# A minibinder against a thiamine phosphate synthase/TenI domain

The target is a thiamine phosphate synthase/TenI domain-containing protein from Gammaproteobacteria. Its site combines β-strands, whose backbones are available for hydrogen bonding, with neighbouring helices and loops.

Target sequence: MLGRQAIIGATCHSQLPLAEQAAKEGASYVAFGRFFNSTTKPGAPAASLELLDQARASLHLPICVIGGITLDNAAPLVNHGADLLAVVHGLFGAESAEEVTRRARAFNALFNS

Starting minibinder, 81 residues: MSENEPITIRPFIIKGEKNPYLGVEAENLKTDELEAYFLEPDSSVDDFMEAYDDLVKGREVSPEYRRKIRDAVEAFYAALR

Co-folded model of the target and the binder:
């Protein structure tokens, strides 16, 4: 039985000022992306590890990272302060429940390293 | 978040003190607002899907996508429990 209300966050793309404003407005968490395999949109900068370092220094909210995240590229994001990993393709790309299991355990090891 | 505004809905893995656990979020594509549930580590697959369905709020979402999420969540919980 789900008795809790949803919490409110904000997607801030690659812009720290958007995250700082969302925190002022009462957001409970912020998200940055896209980090990897971004679209071909001209002039739209990808989110960066420097952005995460700046956000961690400035904010006291959970930080979610989005965009092309897999086991192969997630460790630097965690090391630079990501608390939440949006990894839909990294889990759903698996061809079997056994492979989802292996990926889930690998992500767990990544957080506990 | 308005039911008429388009969303993207996705699960995420939450760093836990000992083991990771799951949440699910809906991103409003017009406003950049996120709504999310951070599920408890001992939540069931049904608890997760209830949160998912609450975020969807009557929008039309692919039944195939919903099934894929349920299957992946079930496998995730089985892997770490």
């Amino acid at each position: 039985m789900l008795g809790r209300q949803a919490i409110i966050g904000a997607t801030c793309h690659s812009q720290l000022p958007l995250a700082e404003q969302a925190a002022k407005e009462g957001a409970s968490y912020v998200a940055f992306g896209r980090f990897f395999n971004s679209t071909t949109k001209p002039g739209a900068p990808a989110a960066s590890l420097e952005l995460l370092d700046q956000a961690r220094a400035s904010l006291h909210l959970p930080i979610c990272v989005i965009g092309g995240i897999t086991l192969d590229n997630a460790a630097p994001l965690v090391n630079h302060g990501a608390d939440l990993l949006a990894v839909v393709h990294g889990l759903f790309g698996a061809e079997s429940a056994e492979e989802v299991t292996r990926r889930a355990r690998a992500f767990n090891a990544l957080f506990n390293s | 978040m308005s039911e008429n505004e388009p969303i993207t809905i996705r699960p995420f893995i939450i760093k836990g003190e000992k083991n990771p656990y799951l949440g699910v979020e809906a991103e409003n594509l017009k406003t950049d607002e996120l709504e999310a549930y951070f599920l408890e580590p001992d939540s069931s697959v049904d608890d997760f899907m209830e949160a998912y369905d609450d975020l969807v709020k009557g929008r039309e979402v692919s039944p195939e996508y919903r099934r894929k999420i349920r299957d992946a969540v079930e496998a995730f919980y089985a892997a770490l429990r």

The binder's first strand pairs with the target around L85, its third strand runs along target I7 to T11, and its second helix lies across target F92 to N108. Below, residues belong to the binder unless assigned to the target. All structures and outcomes are computed predictions, not laboratory measurements. Each variant is built on, and compared with, the incumbent, the best design so far.

## The second helix and first strand

The first variant combines P20V, A72S and L80V. Loop residue P20 rests on target N108 and F111, while helix residues A72 and L80 meet target F92 and N108, respectively. This mutant should bind far less avidly than the starting design. It cannot be placed reliably on the target, so contacts offer no explanation.

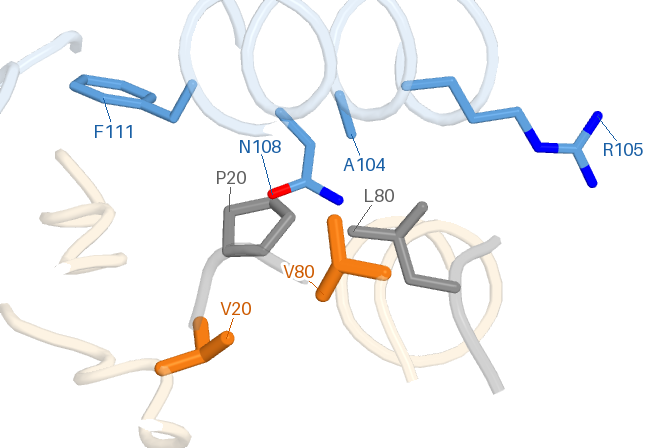
L80V and P20V near target A104, R105, N108 and F111, with old side chains gray, new ones orange and target residues blue. Dashes in these pictures mark polar contacts in a single prediction; a bond that most other predictions lack is treated as absent in the text.

F12L changes a first-strand residue lying against target L84 and A86. According to the structural model, it increases binding, and it is carried forward. Leucine keeps both contacts, and neighbouring P11 gains a backbone hydrogen bond with target V87. The smaller side chain may let the strands pair more closely.

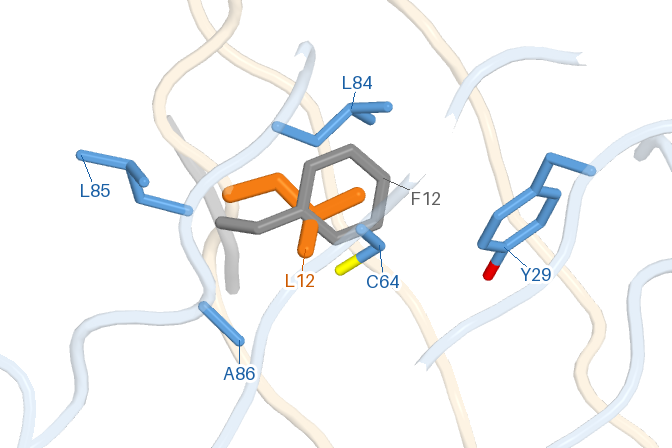
F12L beside target L84, L85 and A86.

I69V, A72H and L80T alter the second helix, where I69 touches target F92, A72 target F92 and V100, and L80 target N108. Benchmarked against the incumbent, the variant ranks far lower for predicted binding. V69 keeps its partner, H72 additionally reaches target L91, A94 and S96, and T80 switches to target A104. Crowding at 72 or the loss of leucine at 80 could be responsible.

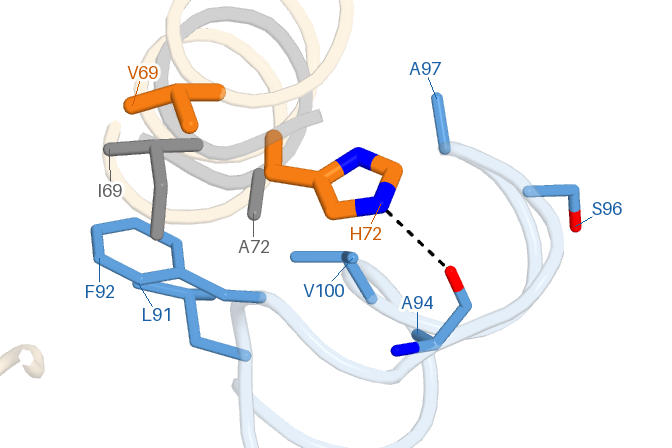
A72H and I69V near target L91, F92, S96 and V100.

M1N, R10H and P11I come together. M1 has no lasting contact, R10 touches target I66, A86 and V88, and P11 pairs with target V87 and touches target F92. The mutant should bind more avidly, and it becomes the incumbent. N1 stays free, H10 loses target V88, and I11 keeps proline's contacts. Isoleucine plausibly suits a strand better than proline, although no replacement is isolated.

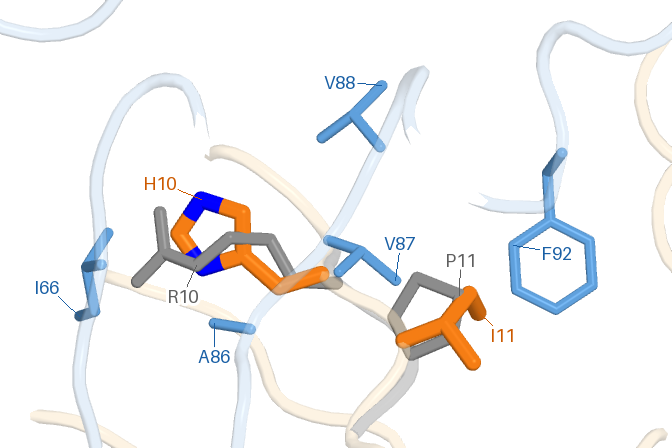
P11I and R10H near target I66, A86, V87 and F92.

H10S and L12M replace residues that share target A86, with H10 also touching target I66 and L12 target L84. In the model, the pair decreases binding. M12 preserves leucine's contacts, but S10 only grazes the target. Serine may be too small to cover this surface, or methionine's flexibility may carry a cost.

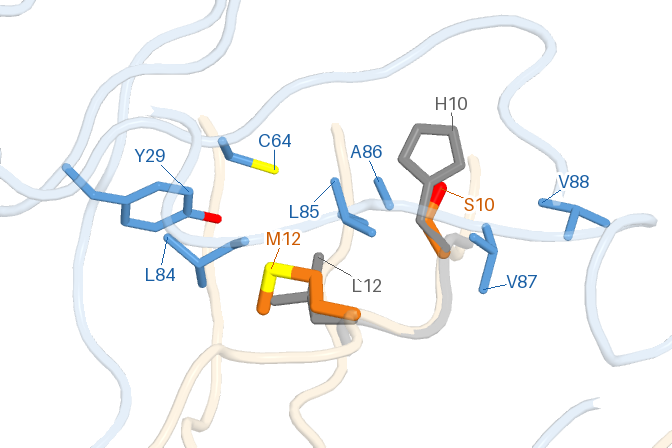
L12M and H10S along target L84 to V88.

H10R and L12F revisit those contacts, joined by D47E in the first helix, where D47 brushes target M1 and L2. The variant ranks below the incumbent for predicted binding. R10 keeps only target I66, E47 has no stable partner, and F12 adds target C64 and L85. D32 loses its hydrogen bonds to target T11 and H13, suggesting that extra bulk on one strand may unsettle another.

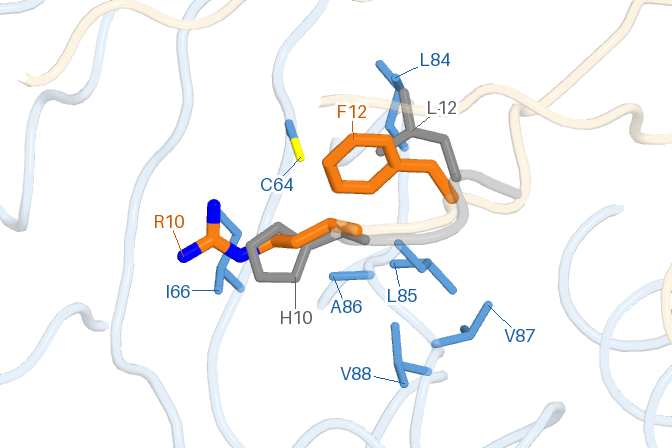
L12F and H10R near target C64, I66, L84 and A86.

## The third strand

D32N, L34I and A36G affect residues that pair with the backbones of target T11, G9 and I7, respectively. D32 also bonds to target H13, while L34 and A36 lean on target Y29. The mutant is expected to bind less avidly. Backbone pairing survives and I34 adds target T11, but N32 loses target H13 and G36 loses target Y29. Those side-chain losses, or glycine's flexibility, may explain the decline.

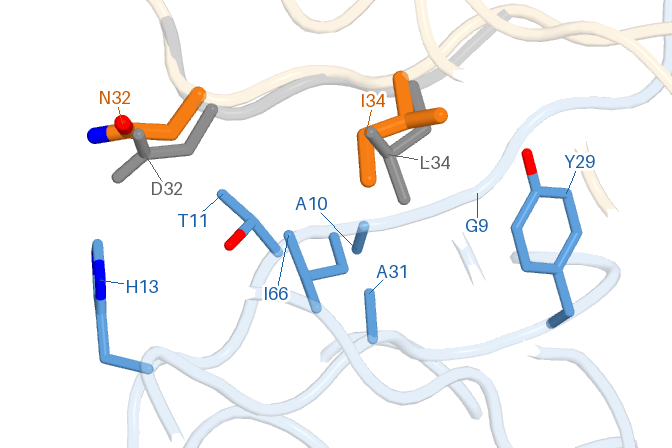
L34I and D32N near target G9, T11, H13 and Y29.

## Contacts with the target's helices

P20V and A72S now appear as a pair. P20 sits on target N108 and F111, and A72 on target F92 and V100. According to the model, they increase binding, and both are retained. V20 keeps its packing and adds a backbone hydrogen bond to target N108, which N19 also engages, while S72 bonds to target H89. Either new polar attachment could contribute. The contrast with the first variant implicates L80V there, although the background has also changed.

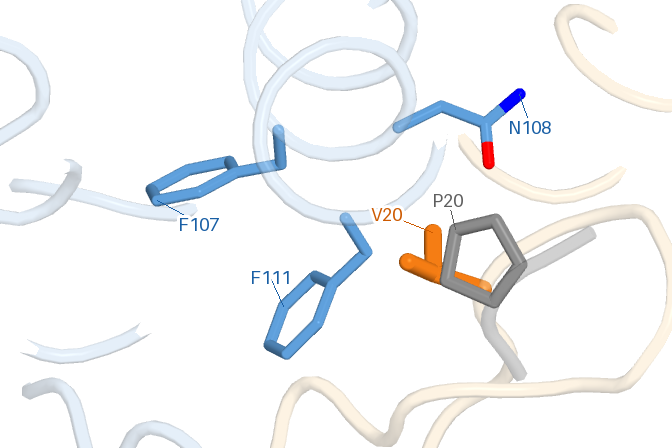
P20V beside target F107, N108 and F111.

V20L, L39I and Y65F follow. V20 contacts target N108 and F111, L39 skims target L2, and Y65 lies on target H89. Against the incumbent, predicted binding ranks lower. L20 reaches target F107 but loses the backbone bond to target N108, I39 remains peripheral, and F65 adds target G90 and G93. The extra packing perhaps fails to compensate for a disturbed loop.

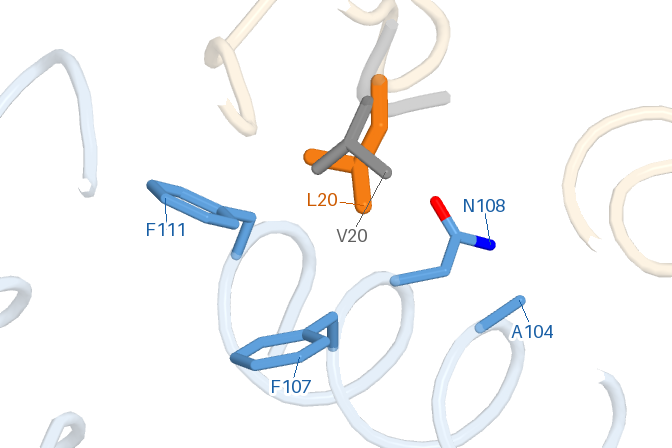
V20L near target A104, F107, N108 and F111.

E25Y, E50I and K68Y remove charges. E25, on the second strand, bonds to target Y29, E50 touches target L2, and the K68 backbone bonds to target H89. This mutant should bind far less avidly. Y25 turns to target A86 and Y68 to target G93, while I50 keeps its partner. The loss of both original hydrogen bonds, along with those of D32, is a likely cause.

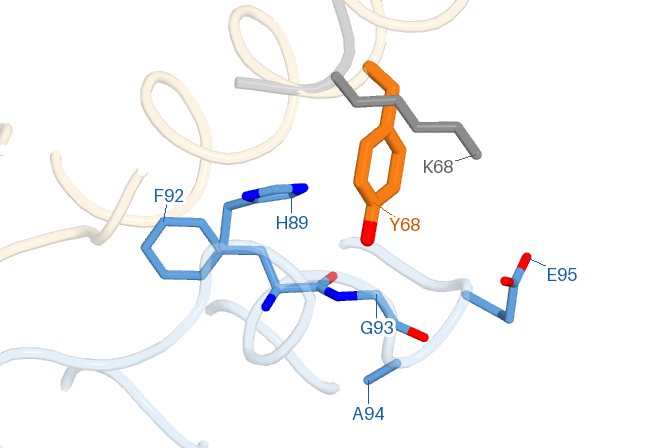
K68Y near target H89, F92 and G93.

## The paired strands and their flanks

H10D, K15I and F38M span both paired strands. H10 touches target A86, K15 pairs with target D83 and touches target F111, and F38 covers target I7, Y29 and L84. Modelled binding decreases sharply. The binder sits differently, with D10 on target V88, I15 paired to target L85 and M38 to target I7. The replacements appear to favor another register, or alignment, of the strands.

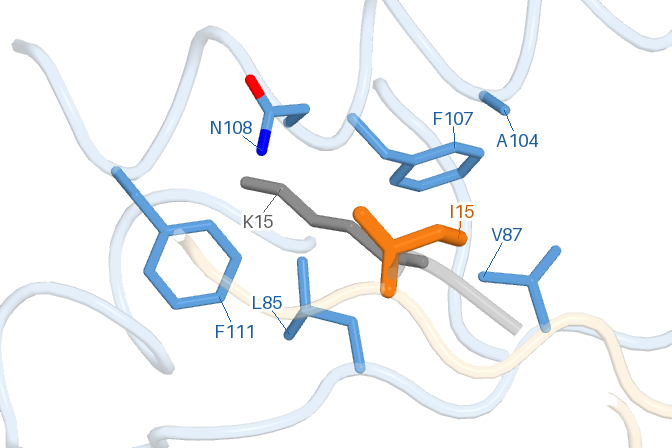
K15I near target L85, V87 and F107, with the old binder laid onto the new pose.

E35N and A36E alter the third strand, where E35 lightly touches target A6 to I8 and A36 pairs with target I7 beside target Y29. The variant ranks far below the incumbent for predicted binding. N35 has no steady partner, and although E36 still touches the target, backbone pairing disappears at both 36 and 32. Glutamate may be too large and polar for alanine's place.

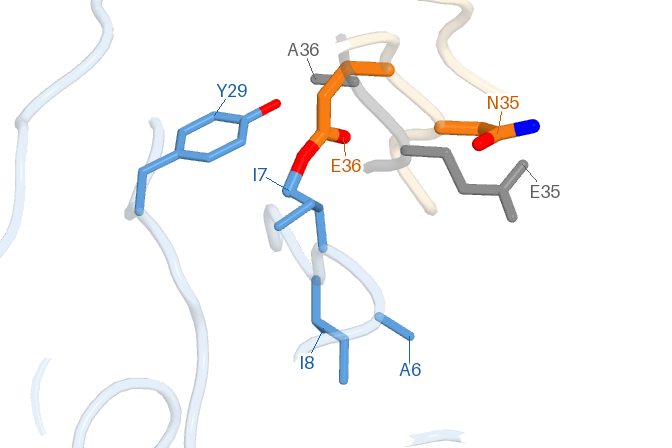
A36E and E35N near target A6, I7, I8 and Y29.

L12W and K15Y place aromatic rings where leucine meets target L84 and A86 and lysine meets target D83 and F111. The mutant is expected to bind much less avidly. The first strand slides two residues along the target, pairing Y15 with target L85 and bringing W12 to target I66 and V88. Both variants with a hydrophobic residue at 15 change register, suggesting that lysine helps set it, though tryptophan's bulk may contribute.

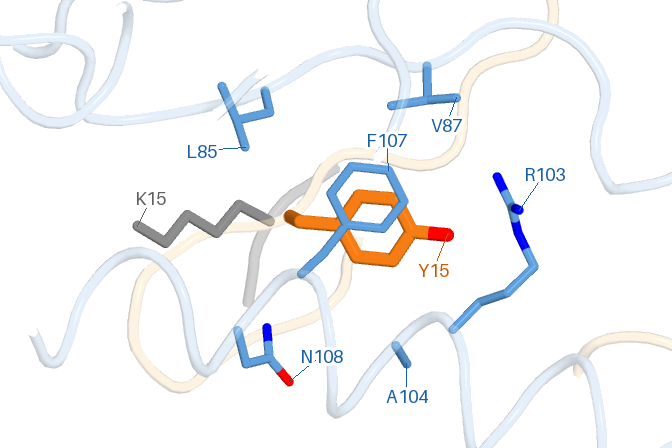
K15Y near target L85, V87, A104 and F107, with the old binder laid onto the new pose.

E35F alone replaces the glutamate that skims target A6 to I8. According to the model, binding is essentially unaffected, and the incumbent stays. F35 settles against target I8 as E33 loses that contact, so one interaction may simply substitute for another.

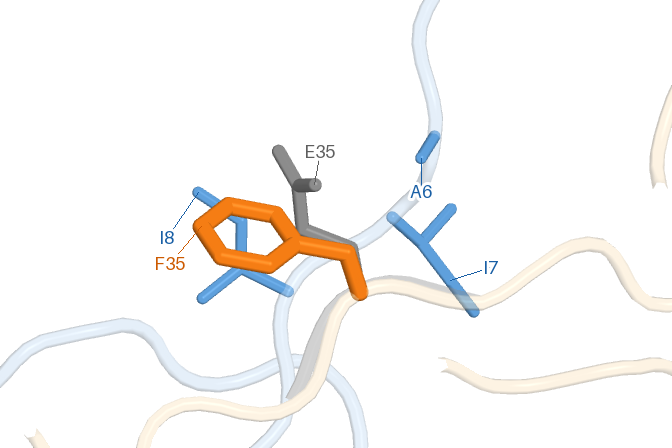
E35F beside target A6, I7 and I8.

L12I and E33I change a leucine touching target L84 and A86 and a glutamate touching target I8. Benchmarked against the incumbent, predicted binding ranks far lower. I12 loses target L84, I33 makes only glancing contact, and the second helix loses some packing on target H89 and F92. Branching close to the backbone may fit poorly at either position.

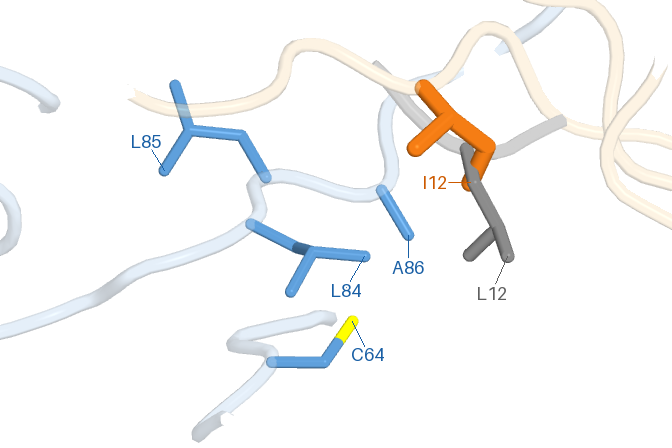
L12I near target C64, L84, L85 and A86.

I11R and L22Y replace residues that both touch target F92, with I11 also paired to target V87. The mutant should bind far less avidly. R11 retains those contacts, but Y22 loses its hold, and K18 and N19 lose hydrogen bonds to target N112 and N108. Charge or bulk beside this nonpolar patch may displace the loop.

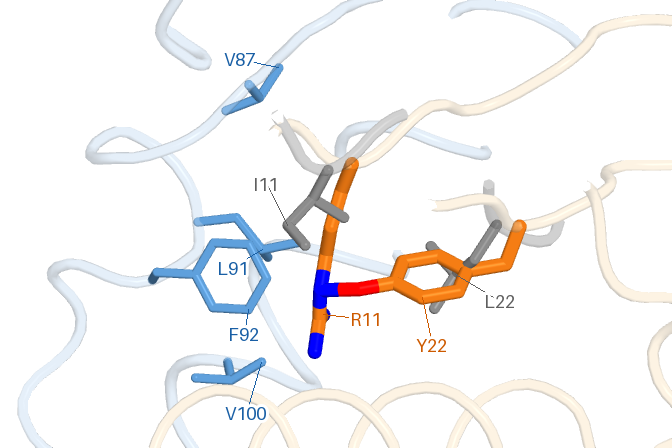
I11R and L22Y near target V87, L91, F92 and V100.

## The interface as a whole

The best design carries M1N, R10H, P11I, F12L, P20V and A72S. It is predicted to bind far better than the start, with a confidently modelled interface.

Final sequence: NSENEPITIHILIIKGEKNVYLGVEAENLKTDELEAYFLEPDSSVDDFMEAYDDLVKGREVSPEYRRKIRDSVEAFYAALR

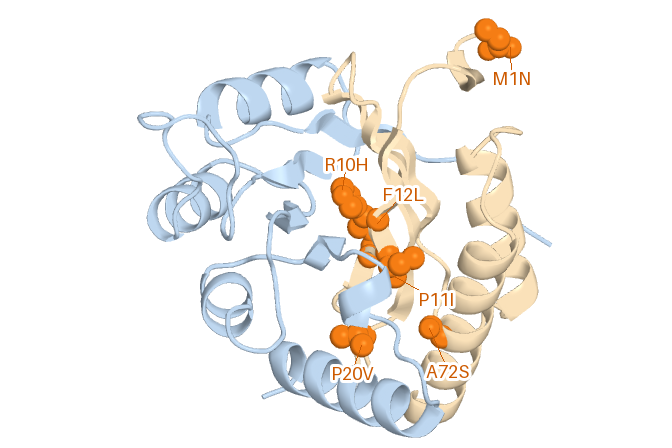
The final complex, with the target pale blue, the binder pale orange and side chains that differ from the start as orange spheres.

The predictions favor backbone pairing on two fronts: positions 11, 13 and 15 with target V87, L85 and D83, and positions 32, 34 and 36 with target T11, G9 and I7. Leucine at 12, against target L84 and A86, is the only isolated gain. Combined replacements suggest histidine at 10, isoleucine at 11, lysine at 15 and alanine at 36, with nonpolar L34 and F38 covering target Y29 and acidic E25 and D32 bonding to target Y29 and H13.

Against the target's helices, the favored design uses valine at 20 and serine at 72 for hydrogen bonds, through backbone and hydroxyl-bearing residue respectively, and keeps leucines at 22 and 80. The predictions argue against bulky or β-branched residues at 12, hydrophobic residues at 15, charge at 11 or 36, and shorter side chains at 80, although most of these warnings rest on combined replacements. Overall, they favor preserving strand register and hydrogen bonds over merely adding contacts.